The binder covers a mixed surface on its target, shikimate kinase from a Deltaproteobacteria bacterium. Helices present nonpolar patches edged with charged side chains, and neighbouring loops add further nonpolar and basic groups.

Target sequence: MSEIEINKPIALIGYRGSGKSTISKILAQKLGYKLFELDHLIDERAGEKIPEIVAKFGWERFRQMETEILTEIVKTKNAVLDLGGGIVEKQENRKLIQENCRVVWLKAKPEILIDRIKGSTYRPSLTGKSIVDEVPEVLARREPLYQGLADLSLDTGELSPEQAVSEIIRHFGLKQKT

The starting design is a helical minibinder of 64 residues: SYEKKYMKGYSEDEVELAKKMVKLAKKKNPDVNEEKSYKSLAEFYLDEDNFEYLKESQEILKKQ

Predicted starting complex, target first:
């Protein structure tokens, strides 16, 4: 594999519960690539957590910070980008990702995503809203956007994290670090 | 009230959580626009990551 073909960062996109965090960490480790976790970088740059940023400065400010940091990290060679599930909704972000990244869409059926999200909730009764209804609605809006960006799509309900990483490496002809 | 305007359909616990987050935000930055804060939190908690961000908000407030 030529170094030119592996220079662009590998961006992972997909809805919450699709396995981005686990897969991005394994992938970055196997390749010896830098790992950029966008939400973590927002927290780091702001010096406070995302809900605090939203409460103080608004939803629009949070999305603006996403674009600012995305603009910086898409320029990094030999990197894995763990991107937020909503990053694809802004057209400017889609353009940055499409032009600068090799893109992997990690997907799963809505019922699998719901089960993974339910298992991570702190207090199931807190929300008052049914995620059974919200996940399909949001996913239906975002799926065309994910599909339009993806160079590779992987179903994480069918693949283990290790299998997904192996398929990414095979698809892009990448070399594992030894 | 702004929570009634923007947080229709949320549970009482979720509304109370948002109220506490707005109060914390105003404490740290007195220039916070309360209406914008409630609107933004309501939209933010409704988005795809809302369940995790509700949990994170609880943890932030617990440390206050």
């Amino acid at each position: 594999m030529s170094e030119i073909e592996i220079n662009k960062p590998i961006a992972l996109i997909g809805y919450r519960g699709s396995g981005k965090s686990t897969i991005s960490k394994i992938l970055a480790q196997k390749l010896g690539y830098k790992l950029f976790e966008l939400d973590h970088l927002i927290d780091e740059r702001a010096g406070e957590k995302i809900p605090e940023i939203v409460a103080k400065f608004g939803w629009e400010r949070f999305r603006q910070m996403e674009t600012e940091i995305l603009t910086e990290i898409v320029k990094t060679k030999n990197a894995v980008l763990d991107l937020g599930g909503g990053i694809v909704e802004k057209q400017e972000n889609r353009k940055l990702i499409q032009e600068n990244c090799r893109v992997v869409w990690l997907k799963a059926k809505p019922e699998i995503l719901i089960d993974r999200i339910k298992g991570s909730t702190y207090r199931p009764s807190l929300t008052g809203k049914s995620i059974v209804d919200e996940v399909p609605e949001v996913l239906a809006r975002r799926e065309p956007l994910y599909q339009g960006l993806a160079d590779l799509s992987l179903d994480t309900g069918e693949l283990s994290p290790e299998q997904a990483v192996s398929e990414i490496i095979r698809h892009f002809g990448l070399k594992q670090k030894t | 009230s702004y929570e009634k305007k923007y947080m229709k359909g949320y549970s009482e616990d979720e509304v109370e959580l948002a109220k506490k987050m707005v109060k914390l935000a105003k404490k740290k930055n007195p220039d916070v626009n309360e209406e914008k804060s409630y609107k933004s939190l309501a939209e933010f908690y409704l988005d795809e990551d809302n369940f995790e961000y509700l949990k994170e908000s609880q943890e932030i407030l617990k440390k206050q």

Every structure and outcome here is a computational prediction, and none comes from an assay. Each candidate makes one change to the template, the best binder so far.

## Candidate 1: E59->H

Is E59->H an improvement over the template for binding?

Result: No, it is a predicted step backward. Binder E59, in helix 4, has no steady target contact, and the histidine variant cannot be placed reliably, so contacts do not explain the loss.

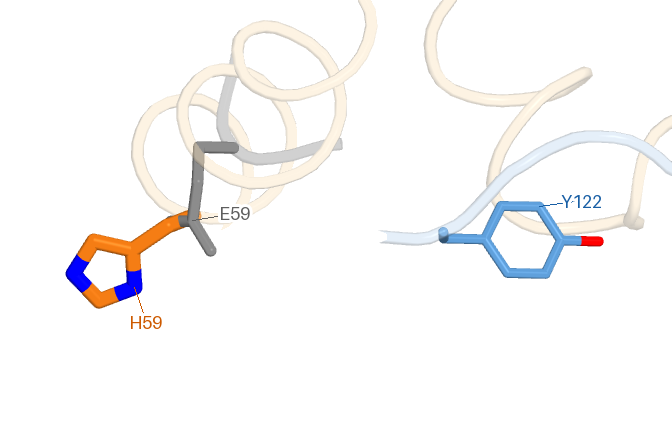
E59->H near target Y122, with the old side chain gray, the new one orange and the target blue. Each close-up shows one of several predicted models, with close polar atoms joined by dashes; the text follows the consensus of the predictions, so the two can differ.

## Candidate 2: Q58->F

Does Q58->F raise binding?

Result: It doesn't; predicted binding falls sharply. Binder Q58, in helix 4, rests against target L126. With phenylalanine no dependable binding arrangement emerges, perhaps because a rigid ring fits poorly here.

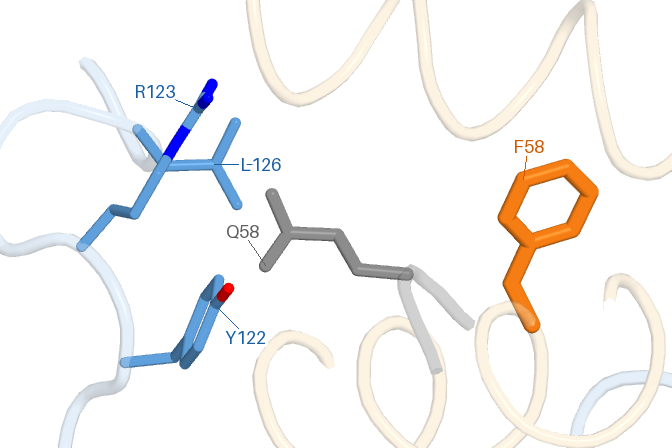
Q58->F laid onto the template's pose, with target Y122, R123 and L126.

## Candidate 3: L41->F

Tighter or looser binding after L41->F?

Result: Looser, as modelled. Binder L41, in helix 3, meets target V54 and A55. The variant's placement is uncertain, but this patch may lack room for an aromatic ring.

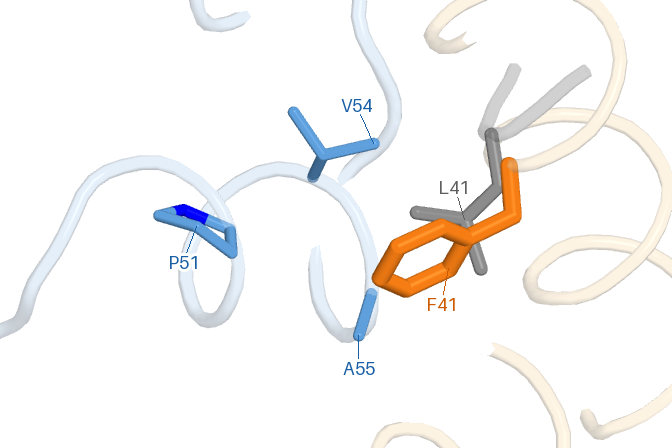
L41->F with target P51, V54 and A55.

## Candidate 4: Q58->L

Does Q58->L improve on the template?

Result: No, predicted binding weakens. Leucine might seem a natural partner for target L126, which the glutamine touches, yet no convincing complex forms. Both nonpolar replacements lose, suggesting that glutamine's polarity matters.

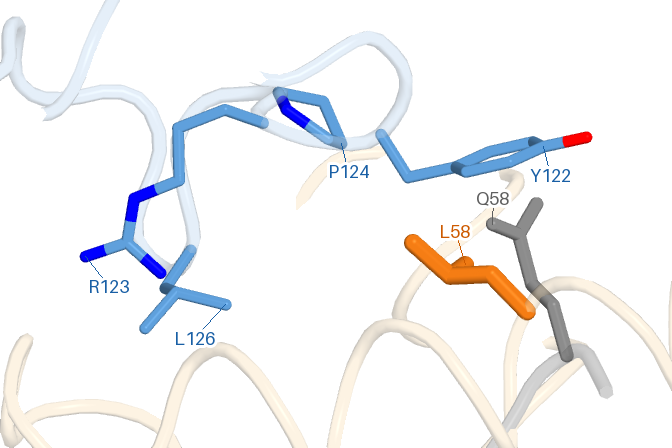
Q58->L with target Y122, R123, P124 and L126.

## Candidate 5: M21->F

Will M21->F strengthen binding?

Result: No, it lowers computed binding. Binder M21, in helix 2, lies against target P51 and E52, while the variant has no clear placement. A flexible chain may follow this surface better than a ring.

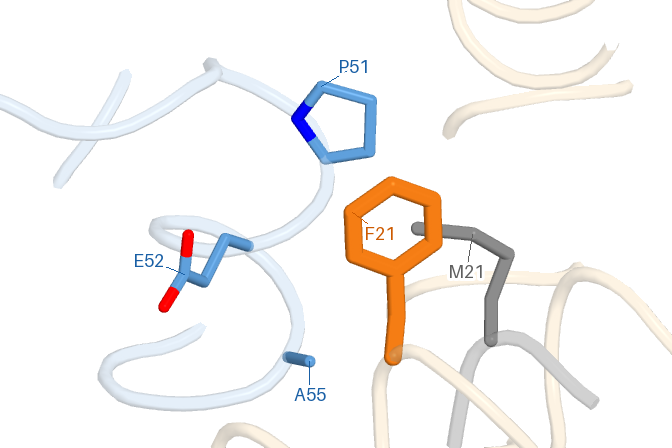
M21->F with target P51, E52 and A55.

## Candidate 6: D49->G

Is binding tighter or looser with D49->G?

Result: Tighter, by prediction, and the change is carried forward. Binder loop residue D49 forms a salt bridge with target R16 but sits near the negative target D39. Glycine gives up the bridge and hydrogen-bonds through its backbone to target E134, while binder D47 gains a backbone hydrogen bond to target R142. Reduced repulsion and a more pliable loop may both help.

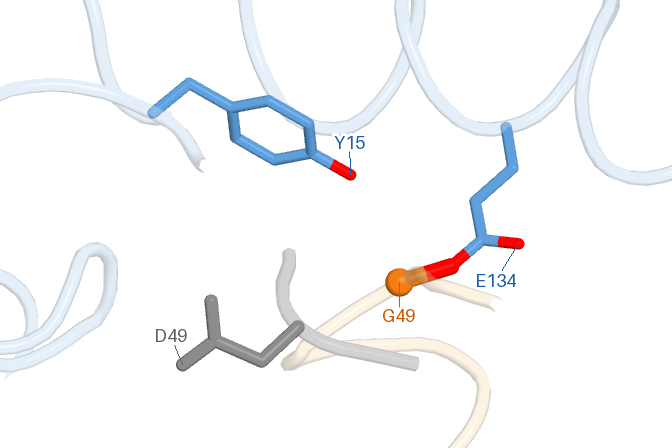
D49->G with target Y15 and E134, the old binder laid onto the new pose.

## Candidate 7: I60->L

Is the I60->L variant better than the template?

Result: No, it is expected to bind less well. Binder I60, in helix 4, contacts target K49, P51 and E52, whereas leucine only grazes that glutamate. The two side chains are isomers, so branching probably decides the fit.

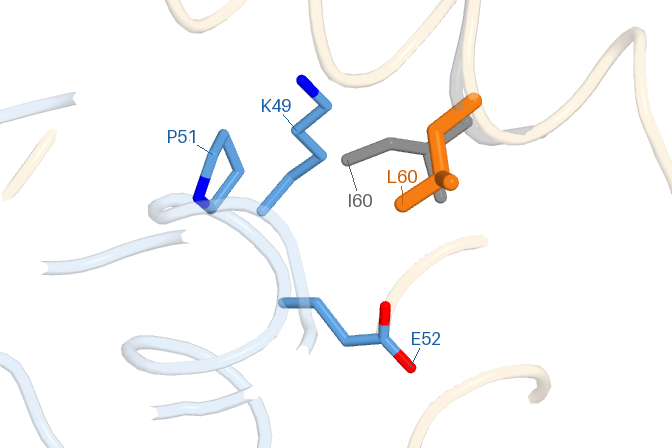
I60->L with target K49, P51 and E52.

## Candidate 8: E52->K

Does E52->K in the binder raise binding?

Result: It doesn't; predicted binding is flat, and the template stays. This helix 4 position trades a salt bridge with target R16 for one with target D39. Binder E48 gains a hydrogen bond, while binder D47 loses links to target R141 and R142. Gains and losses plausibly cancel.

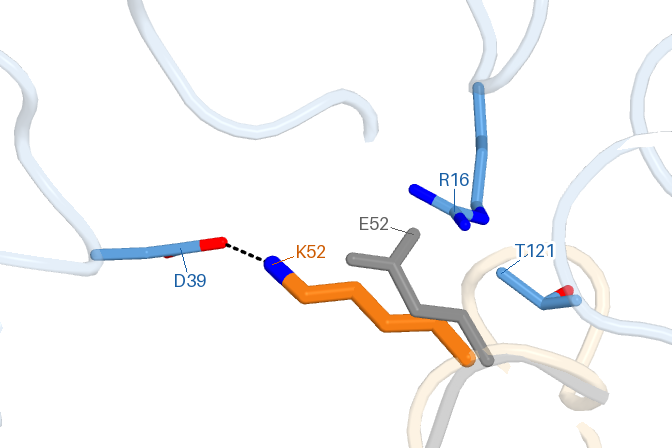
Binder E52->K with target R16, D39 and T121.

## Candidate 9: S40->A

Tighter or looser after S40->A?

Result: Looser, in the prediction. Binder S40, in helix 3, touches target G58 and W59 and hydrogen-bonds to the W59 backbone. Alanine keeps only the G58 contact, so the missing hydroxyl is the likely cost.

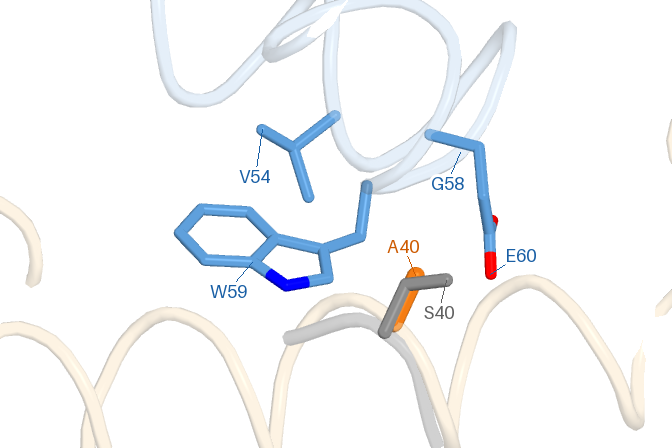
S40->A with target V54, G58, W59 and E60.

## Candidate 10: M21->W

Is M21->W an improvement?

Result: No, modelled binding slips. Tryptophan keeps methionine's contacts with target P51 and E52 and adds K49. However, the binder shifts, losing contacts with target F62, R142 and R16 while gaining others. As with phenylalanine, aromatic bulk seems unsuitable here.

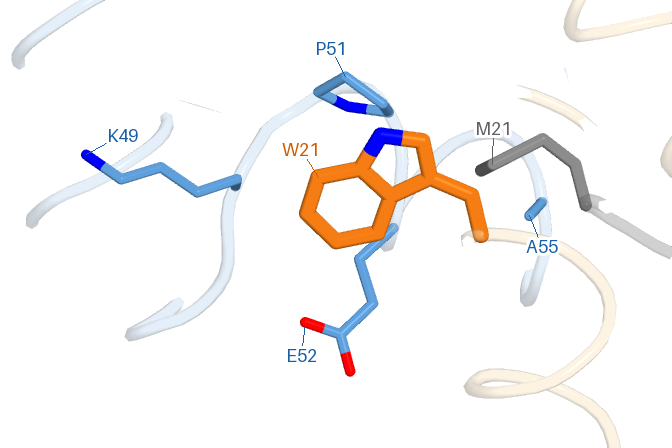
M21->W with target K49, P51, E52 and A55.

## Candidate 11: E48->P

Does E48->P increase binding?

Result: It does, as computed, and this becomes the template. Binder loop residue E48 forms salt bridges with target R63 and R142. With proline the binder shifts, and the ring settles against target Y15, V135, V138 and L139, while binder D47 picks up a bridge to R63. Nonpolar contact and a stiffer loop may outweigh the lost charge pairs.

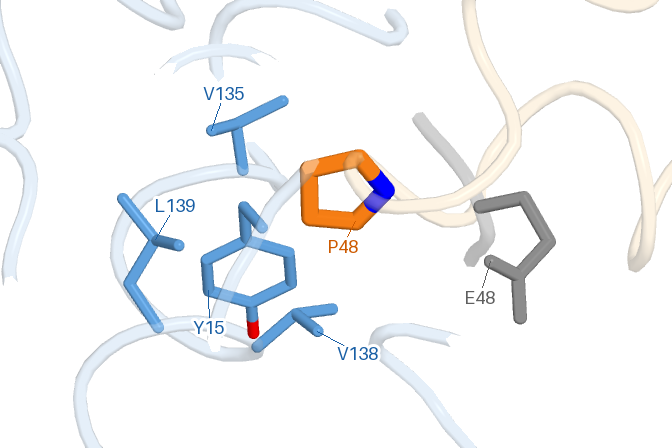
E48->P with target Y15, V135, V138 and L139, the old binder laid onto the new pose.

## Candidate 12: E56->Y

Does E56->Y tighten or loosen binding?

Result: It loosens predicted binding greatly. Binder E56, in helix 4, touches target K49 and P51 near the like-charged target D43. Tyrosine keeps both contacts and hydrogen-bonds to K49, but binder E52 loses its salt bridge with target R16. The contacts do not readily explain so large a drop.

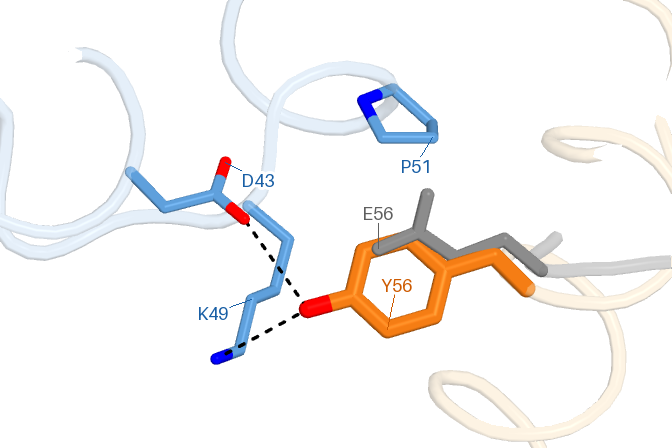
E56->Y with target D43, K49 and P51.

## Candidate 13: P48->S

Does P48->S make a better binder than the template?

Result: No, it is a predicted setback. Serine makes a backbone hydrogen bond to target R142 but gives up proline's contacts with target Y15, V135, V138 and L139. One polar link apparently cannot replace that packing.

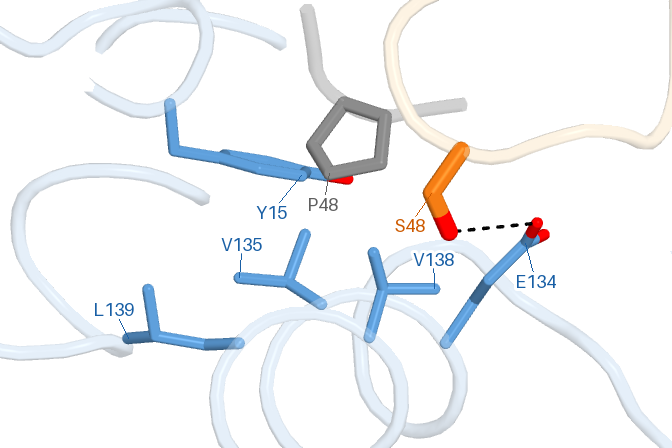
P48->S with target Y15, E134, V135, V138 and L139.

## Candidate 14: P48->M

Will P48->M raise binding?

Result: No, computed binding drops steeply. The binder shifts, and methionine leaves proline's patch for target W59 and F62, while binder D47 approaches the negative target E89. Nonpolar character alone seems insufficient without proline's shape.

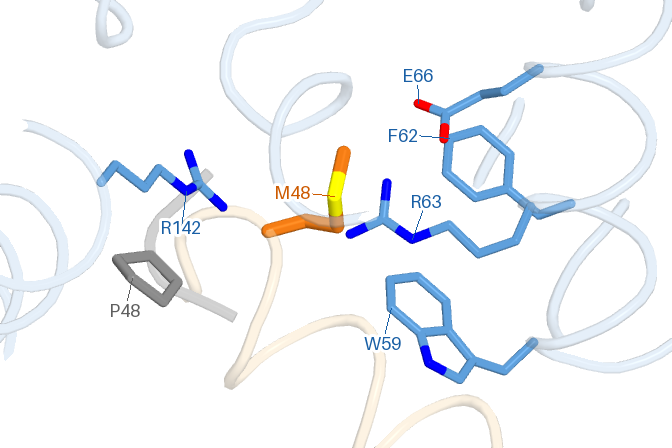
P48->M with target W59, F62, R63, E66 and R142, the old binder laid onto the new pose.

## Candidate 15: L46->M

Tighter or looser binding with L46->M?

Result: Looser, as predicted. Binder L46, in helix 3, leans on target I131 and E134, but methionine merely brushes E134. Binder P48 also loses target Y15 and V138, suggesting that leucine helps seat the adjoining loop.

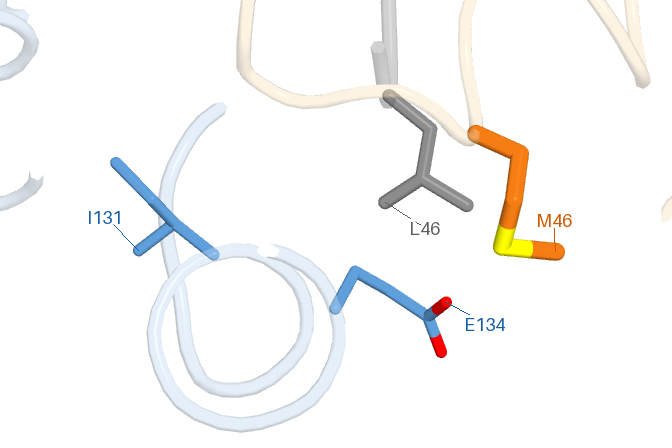
L46->M with target I131 and E134.

## Candidate 16: F44->M

Is F44->M an improvement over the template?

Result: Yes, a large predicted improvement, and it is kept. Binder F44, in helix 3, contacts target I50, P51, V54 and W59, and methionine retains all but I50. Binder E43 and D47 gain hydrogen bonds to target W59 and Y15 respectively, although binder L41 and L46 lose some packing. A slimmer, flexible side chain may let the helix settle better.

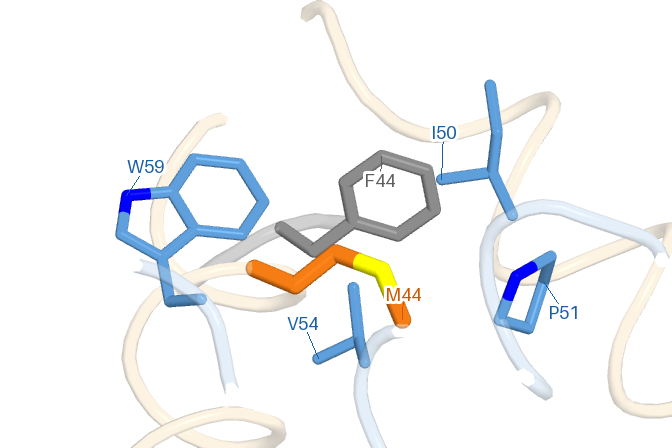
F44->M with target I50, P51, V54 and W59.

## What the target wants

The best design carries F44->M/E48->P/D49->G and is predicted to bind far better than the start, with a confidently modelled interface.

Final sequence: SYEKKYMKGYSEDEVELAKKMVKLAKKKNPDVNEEKSYKSLAEMYLDPGNFEYLKESQEILKKQ

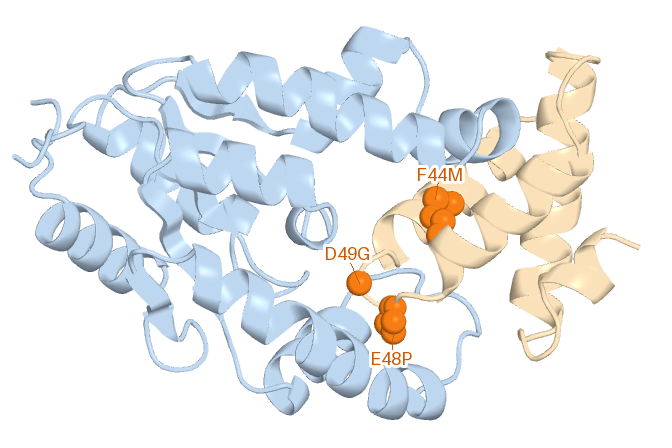
The final complex, with the target pale blue, the binder pale orange and the changed side chains as orange spheres.

Along the target surface from K49 to W59, the predictions favor nonpolar, nonaromatic binder side chains: M21, L41, M44 and the beta-branched I60. They also favor binder S40, whose hydroxyl can reach the target W59 backbone.

In the binder loop, they favor proline at 48, which finishes against target I131, E134 and V135, and glycine at 49, whose backbone bonds to target Y15. Binder D47 pairs with target R142, and binder F51 and Y53 add aromatic contacts, though no alternatives to these three are tested.

The predictions disfavor aromatic rings at binder positions 21, 41, 56 and 58, leucine at 58 or 60, histidine at 59, methionine at 46 or 48, and serine at 48. Overall, they appear to reward shape and loop geometry more than added bulk or any single salt bridge.